The target is a PAS domain S-box-containing protein from Rhodococcus: MTGPSRGLSPEEYRHLLSRNPIAMMVHDQNSRLLEANQACAHLLGYSLTEILRLDARDLVHPDDHVERDRETDALMSGAVDSVSASARKLLRKDGETLWVQASKSVIRGDNFGKIMVFFDKSWTFEVWREGETRA

The starting binder is a nanobody (VHH): EVQLVESGGGLVQAGGSLRLSCAASGFSLSTASSYWYRQAPGKEREWVAAILRLGMTHYADSVKGRFTISRDNSKNTVYLQMNSLKPEDTAVYYCNVDPYDEGGRDRNYWGQGTQVTVSS

This is the structural model for those sequences.
């Protein structure tokens, strides 16, 4: 029973995610990147080849490592199934800090879960998060 | 087992230099991202520098241009070269390493710290 008539095929889902203009990545329980789309690589200033050789933790500004690790542990343990729109401080290849909203969900298809992460860059959110207007 | 030992701290006059070392045992630094943090008395610990496992380096704004992080894989050691030291650099400096460990969930390790004191 593959491909009910009401939905997208597996190939159509893969295409939608890979070509999505929203930055996406998937990492394993050790934060090793398994997938990243071109939007994610561009957002962080890497080539796609470079970013896939990094860990997801490497992309997070060290100021946010403790909270990022708590979220990852909660997702992997099953304490939560998802995290919506969590503020996250990222570190671009050139060293610039970037604020995003990170949304995460667990993908379970074998003995180990994987985490899908979406980043949404928001100018308005950046202003609120800093508590100051850039103007 | 896994151990990080910092060394190289001490007392130095403002404008001087120190080189901190963080020697790792129990795993290879070549597969890890390494970080230096510092904590002054009565203050929260703050990040100072990072060297990612692919070699990219990053620095906190307060130390850019004065501090250099480097790694020697043959000695399994991370260094922090601190030049043009200021009294506000006075702190205990900690090495933090995030090794990739297949199957493990313990993502990072900390050393016990080394004191740096910069006199004016």
């Amino acid at each position: 029973m593959t491909g009910p008539s009401r939905g997208l095929s597996p190939e159509e889902y893969r295409h939608l995610l890979s070509r999505n203009p929203i930055a996406m990545m998937v990492h394993d329980q050790n934060s090793r990147l398994l997938e990243a789309n071109q939007a994610c690589a561009h957002l962080l200033g890497y080539s796609l080849t470079e970013i896939l050789r990094l860990d997801a933790r490497d992309l997070v500004h060290p100021d946010d490592h403790v909270e990022r690790d708590r979220e990852t542990d909660a997702l992997m343990s099953g304490a939560v199934d998802s995290v919506s729109a969590s503020a996250r401080k990222l570190l671009r290849k050139d060293g610039e800090t970037l604020w995003v909203q990170a949304s995460k969900s667990v993908i379970r298809g074998d003995n180990f879960g994987k985490i899908m992460v979406f980043f949404d860059k928001s100018w308005t959110f950046e202003v609120w998060r800093e508590g100051e207007t850039r103007a | 087992e896994v151990q990080l030992v910092e060394s190289g701290g001490g007392l130095v006059q403002a404008g001087g230099s120190l080189r901190l070392s963080c020697a790792a045992s129990g795993f290879s630094l070549s597969t890890a991202s390494s970080y230096w943090y510092r904590q002054a008395p009565g203050k929260e610990r703050e990040w100072v520098a990072a060297i990612l496992r692919l070699g990219m380096t990053h620095y906190a704004d307060s130390v850019k241009g004065r501090f250099t992080i480097s790694r020697d894989n043959s000695k399994n050691t991370v260094y922090l070269q601190m030049n043009s030291l200021k009294p506000e650099d006075t702190a205990v400096y900690y090495c933090n390493v995030d090794p990739y460990d297949e199957g493990g969930r313990d993502r990072n390790y900390w050393g016990q710290g080394t004191q740096v004191t910069v006199s004016s």

The target site combined a charged helical stretch (Arg57, Asp58, Pro62, His65, Asp69) with loop residues (Asn30, Ser31, Tyr46, Leu54, Asp55, Lys93) and Leu91 on a strand. Both chains are numbered sequentially, without an antibody scheme. All structures and binding changes here were computed, not measured.

The first variant was Y35L in CDR1, where the tyrosine lay against target Pro62 and His65. It was predicted to weaken binding greatly. No reliable pose emerged, perhaps because leucine cannot cover those rings as a flat aromatic side chain does.

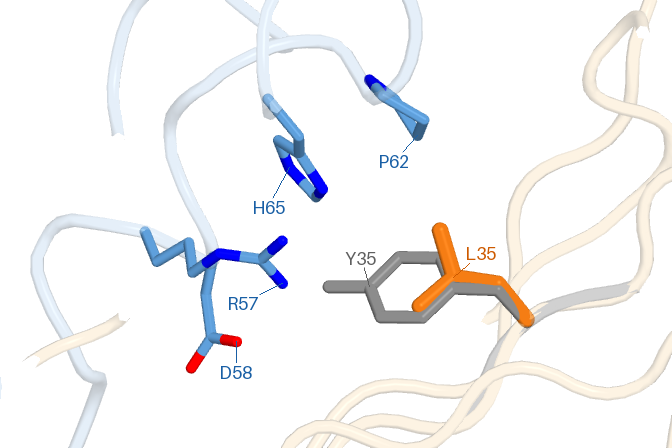
Y35L on the earlier pose near target Pro62 and His65, with the old side chain gray, the new one orange and target residues blue. These views use one predicted model apiece and draw its polar contacts as dashes; the discussion ignores those that don't recur across predictions.

Next came Y35F, L52W and D98S. Besides Tyr35, these replaced a CDR2 leucine resting on target Asp58 and a CDR3 aspartate salt-bridged to target Arg57, though close to the like charges of Asp55 and Asp58. The set was predicted to be very harmful. The model could not place this binder with any certainty, and the lost hydroxyl, added bulk or missing salt bridge could each be responsible.

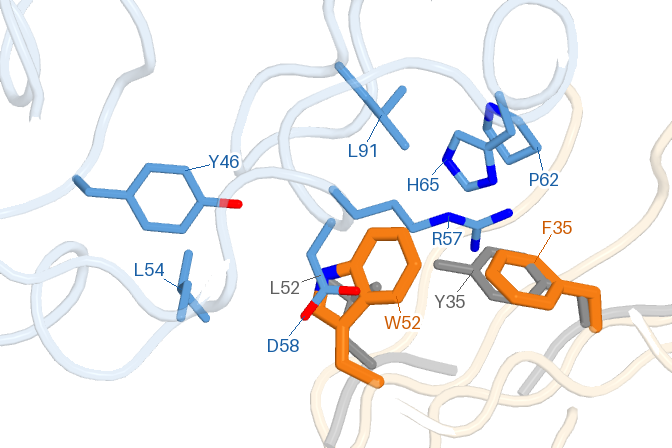
Y35F and L52W near target Asp58, Pro62 and His65.

Another variant combined L52S, D101Y and N108W. Binder Leu52 sat on target Asp58, Asp101 made a backbone hydrogen bond to target Asn30, and Asn108 grazed target Arg57 and Asp69. Binding was predicted to diminish. Trp108 reached target His65, but the pose shifted, Ser52 only brushed the surface and Tyr101 found no lasting partner. Binder Leu54 and Tyr100 also lost contacts, so the new ring probably did not make up for the disruption.

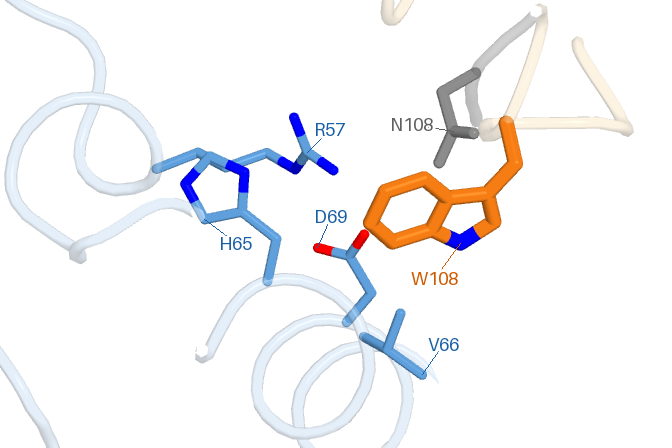
N108W near target His65 and Asp69, with the old binder laid onto the new pose.

R105K changed a CDR3 arginine that formed a salt bridge with target Asp73. This was predicted to weaken binding. Lysine kept the charge but made no stable contact, suggesting that the bridge needed arginine's reach or broader hydrogen-bonding head.

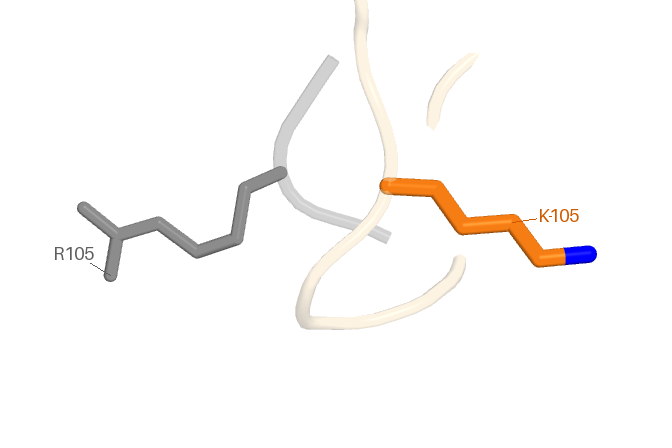
R105K, with the old binder laid onto the new pose and no target residue close enough to draw.

S33T, Y35A and R105K were then tried together, altering the hydrogen bond from Ser33 to target Asp58, the ring over target Pro62 and His65, and the bridge to target Asp73. The model predicted serious harm and gave no dependable pose. Earlier results made positions 35 and 105 the likely culprits, leaving threonine's effect unknown.

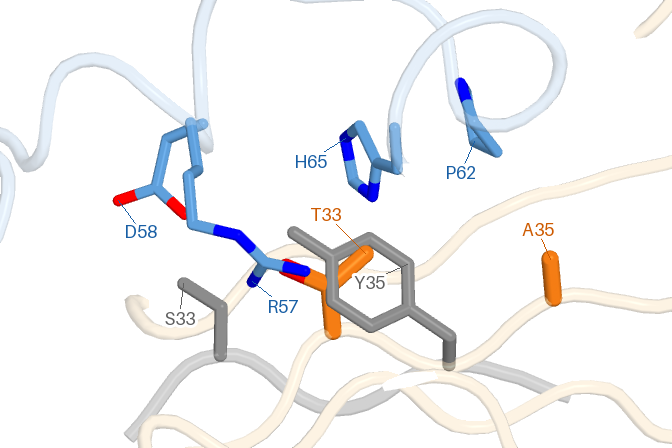
Y35A and S33T near target Asp58, Pro62 and His65.

R53K altered a CDR2 arginine that paired with target Asp55 but also sat near the positive target Arg32. It was predicted to boost binding. Lysine kept the salt bridge, leaned on target Leu54 and no longer crowded Arg32, while binder Asn108 gained a hydrogen bond to target Arg57. A smaller charged head may fit this spot more easily. This became the best design so far.

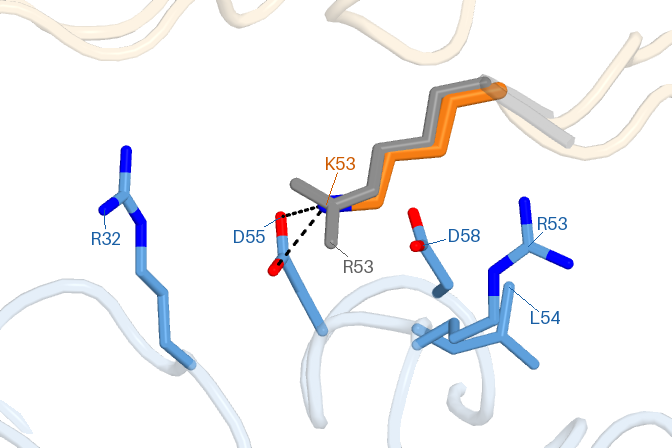
R53K near target Arg32, Leu54 and Asp55.

Onto that design went S33T, L54I and E102R. Binder Ser33 hydrogen-bonded to target Asp58, binder Leu54 lay against target Arg53 and Leu54, and Glu102 had no consistent partner. The combination was predicted to be helpful. Thr33 and Ile54 preserved the old contacts, and Arg102 added a backbone hydrogen bond to target Asn30. Binder Tyr100 traded target Arg32 for Ser31, although Lys53 drew near Arg32 and both Lys53 and Met56 lost touch with target Leu54. Better seating of CDR3 may explain the gain, but no single substitution could be credited. All three were carried forward.

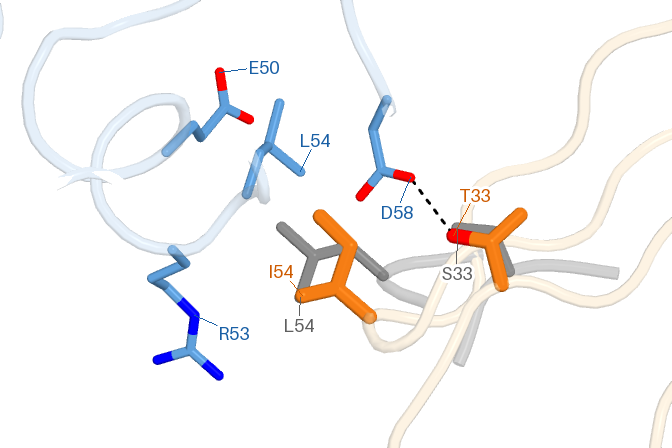
L54I and S33T near target Arg53, Leu54 and Asp58.

The next variant carried H58V, R102N and G104L. Binder His58 spanned target Leu91 and Lys93, Arg102 had its backbone bond to target Asn30, and Gly104 just skimmed target Gln29. Predicted binding weakened sharply. Val58 reached only Leu91, neither new CDR3 residue held a contact, and binder Tyr100 left target Ser31 and Thr72. The interface seems to have loosened in both CDR2 and CDR3.

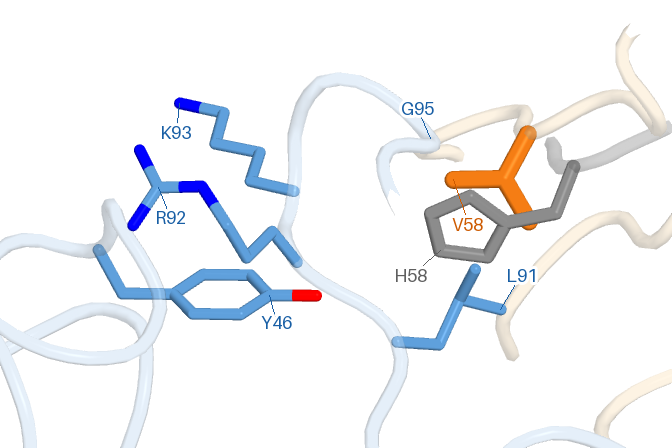
H58V near target Leu91 and Lys93.

M56V, G103Y and D106L followed. Binder Met56 touched target Tyr46 and Lys93, Gly103 made a backbone hydrogen bond to target Asn30, and Asp106 had no regular contact. Together they were predicted to strengthen binding. Val56 kept only Lys93 and Tyr103 did not engage, but Leu106 settled against target Arg57 and Asp69, and binder Leu52 and Lys53 now met target Leu54. Replacing an acid with leucine beside Asp69 plausibly helped, since charged side chains also offer carbon stems to lean on, though that substitution was not tested alone. This variant became the best design so far.

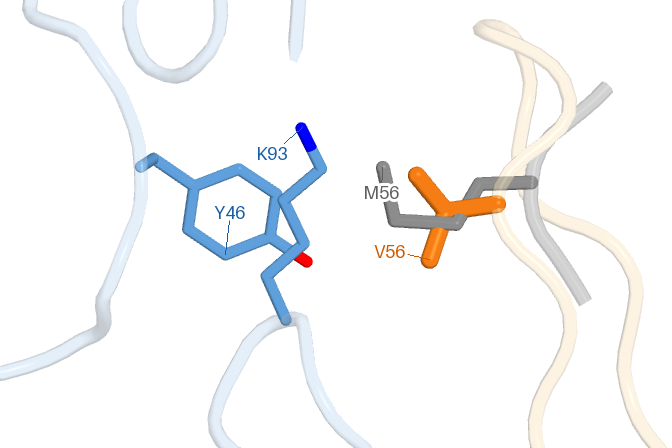
M56V near target Tyr46 and Lys93.

Y35T, Y100F and Y103L replaced tyrosines that lay, respectively, over target Pro62 and His65, against target Asn30 and Ser31, and out of lasting contact. The trio was predicted to be harmful. Phe100 kept its partners and Leu103 stayed unengaged, whereas Thr35 lost hold of the target, making position 35 the likeliest cause.

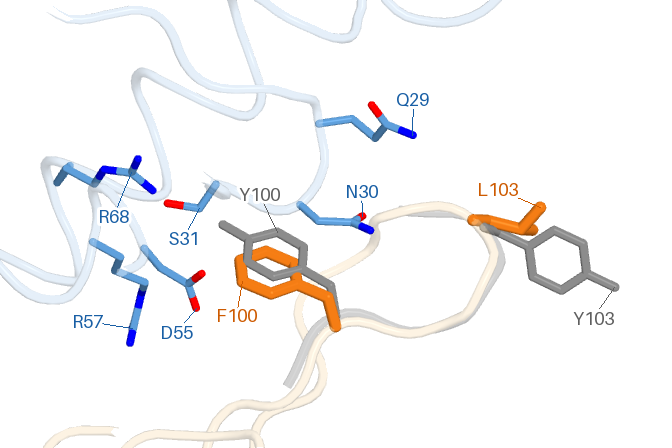
Y100F and Y103L, with target Gln29, Asn30 and Ser31.

Y103M changed only the CDR3 tyrosine that had no consistent partner. It was predicted to be harmless, with no real gain either. Methionine also stayed off the target, so the ring apparently contributed little. Tyr103 was retained.

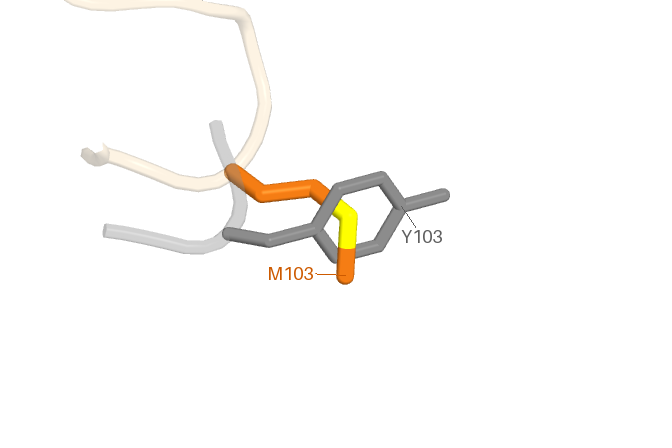
Y103M, with the old binder laid onto the new pose and no target residue within drawing range.

G104R put a long side chain where glycine had lightly touched target Gln29 and Asn30. Predicted binding was essentially unchanged. Arg104 found no partner. Binder Pro99 gained a backbone hydrogen bond to target Arg32 and Tyr100 met target Arg57, but Asp98 came near target Asp69, so the effects may have cancelled. Gly104 stayed.

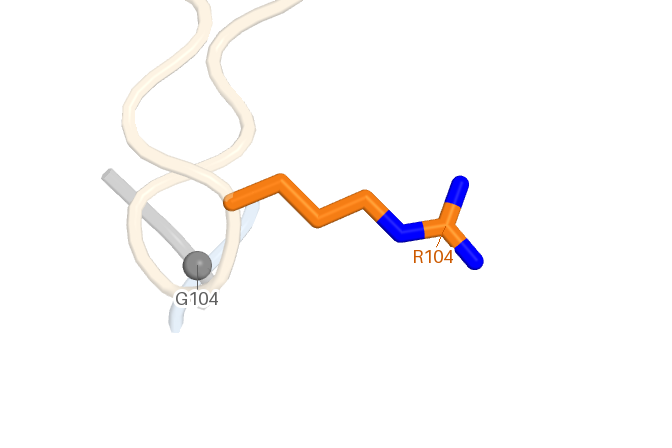
G104R, with the old binder laid onto the new pose and no target residue near enough to show.

In the variant with S28T, I54L and Y100R, binder Ser28 had been free of the target, Ile54 had rested on target Arg53 and Leu54, and Tyr100 on target Asn30 and Ser31. The set was predicted to be neutral and was not kept. Thr28 remained free, and binder Leu54 added target Glu50. Arg100 bonded to the backbone of target Asn30 and paired with Asp55, but pressed against Arg32, where repulsion may have offset the attraction.

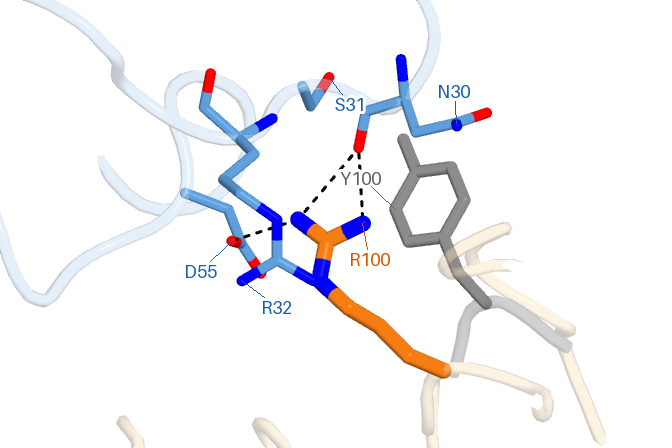
Y100R near target Asn30, Arg32 and Asp55, with the old binder laid onto the new pose.

T33N, I54D and G104S altered the hydroxyl bonded to target Asp58, the nonpolar contact with target Arg53 and Leu54, and the glycine skimming target Gln29 and Asn30. They were predicted to diminish binding severely, and no trustworthy pose was found. An acid facing target Leu54 and near Glu50 is a plausible cause, as is losing the hydroxyl at 33.

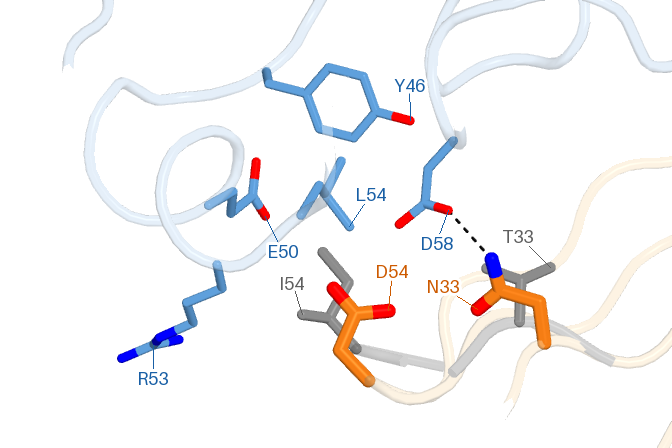
I54D and T33N near target Glu50, Leu54 and Asp58.

T33D, L52F and V56I replaced the threonine bonded to target Asp58, the leucine on target Leu54 and Asp58, and the valine on target Lys93. The predicted harm was large. Asp33 put a negative charge beside Asp58, Phe52 and binder Lys53 both lost target Leu54, and Ile56 exchanged Lys93 for target Tyr46. Turning a hydrogen bond into repulsion probably mattered most, though it was not isolated.

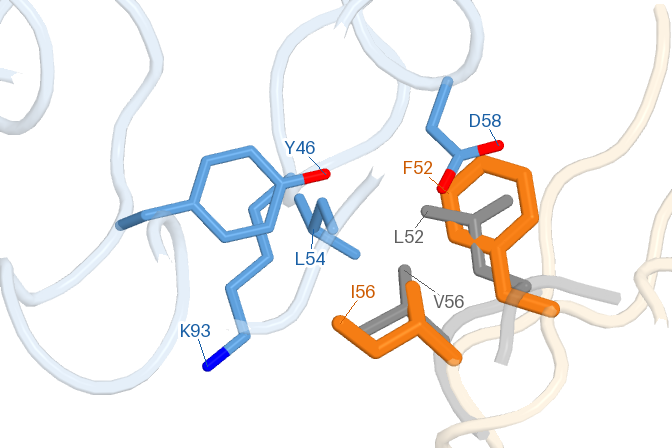
L52F and V56I near target Tyr46, Leu54, Asp58 and Lys93.

The best design overall carried S33T, R53K, L54I, M56V, E102R, G103Y and D106L. It had a well-defined modelled interface and was predicted to bind much more strongly than the start: EVQLVESGGGLVQAGGSLRLSCAASGFSLSTATSYWYRQAPGKEREWVAAILKIGVTHYADSVKGRFTISRDNSKNTVYLQMNSLKPEDTAVYYCNVDPYDRYGRLRNYWGQGTQVTVSS

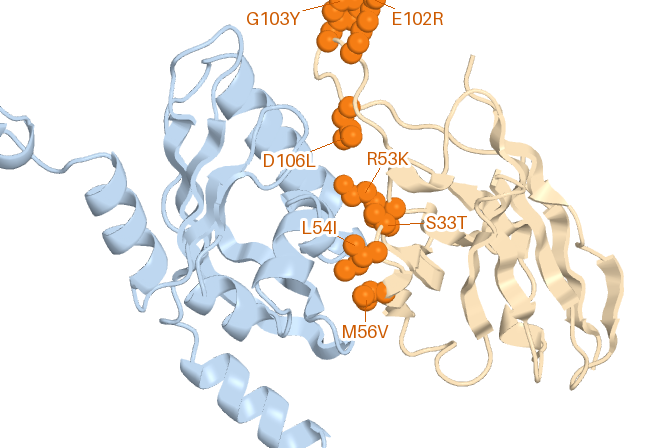
The final complex, with the target pale blue, the binder pale orange and side chains that differ from the start as orange spheres.

For this target, the predictions favored tyrosine at binder position 35 over target Pro62 and His65, alongside framework Trp47, and a small hydroxyl side chain at 33 for target Asp58. In CDR2 they favored leucine at 52 and isoleucine or leucine at 54 around target Leu54, lysine at 53 for target Asp55, and Val56 and His58 toward target Lys93 and Leu91. In CDR3, the favored design used Asp98 to pair with target Arg57, an aromatic ring at 100 against target Asn30 and Ser31, and leucine at 106 against target Arg57 and Asp69. Arginine beat lysine at 105 when tested, although its salt bridge was not among the final contacts, while 103 and 104 tolerated the single substitutions tried. The predictions argued against replacing Tyr35 and, less firmly because these came in combinations, against acids at 33 or 54, aromatic or very small residues at 52, and shortening His58.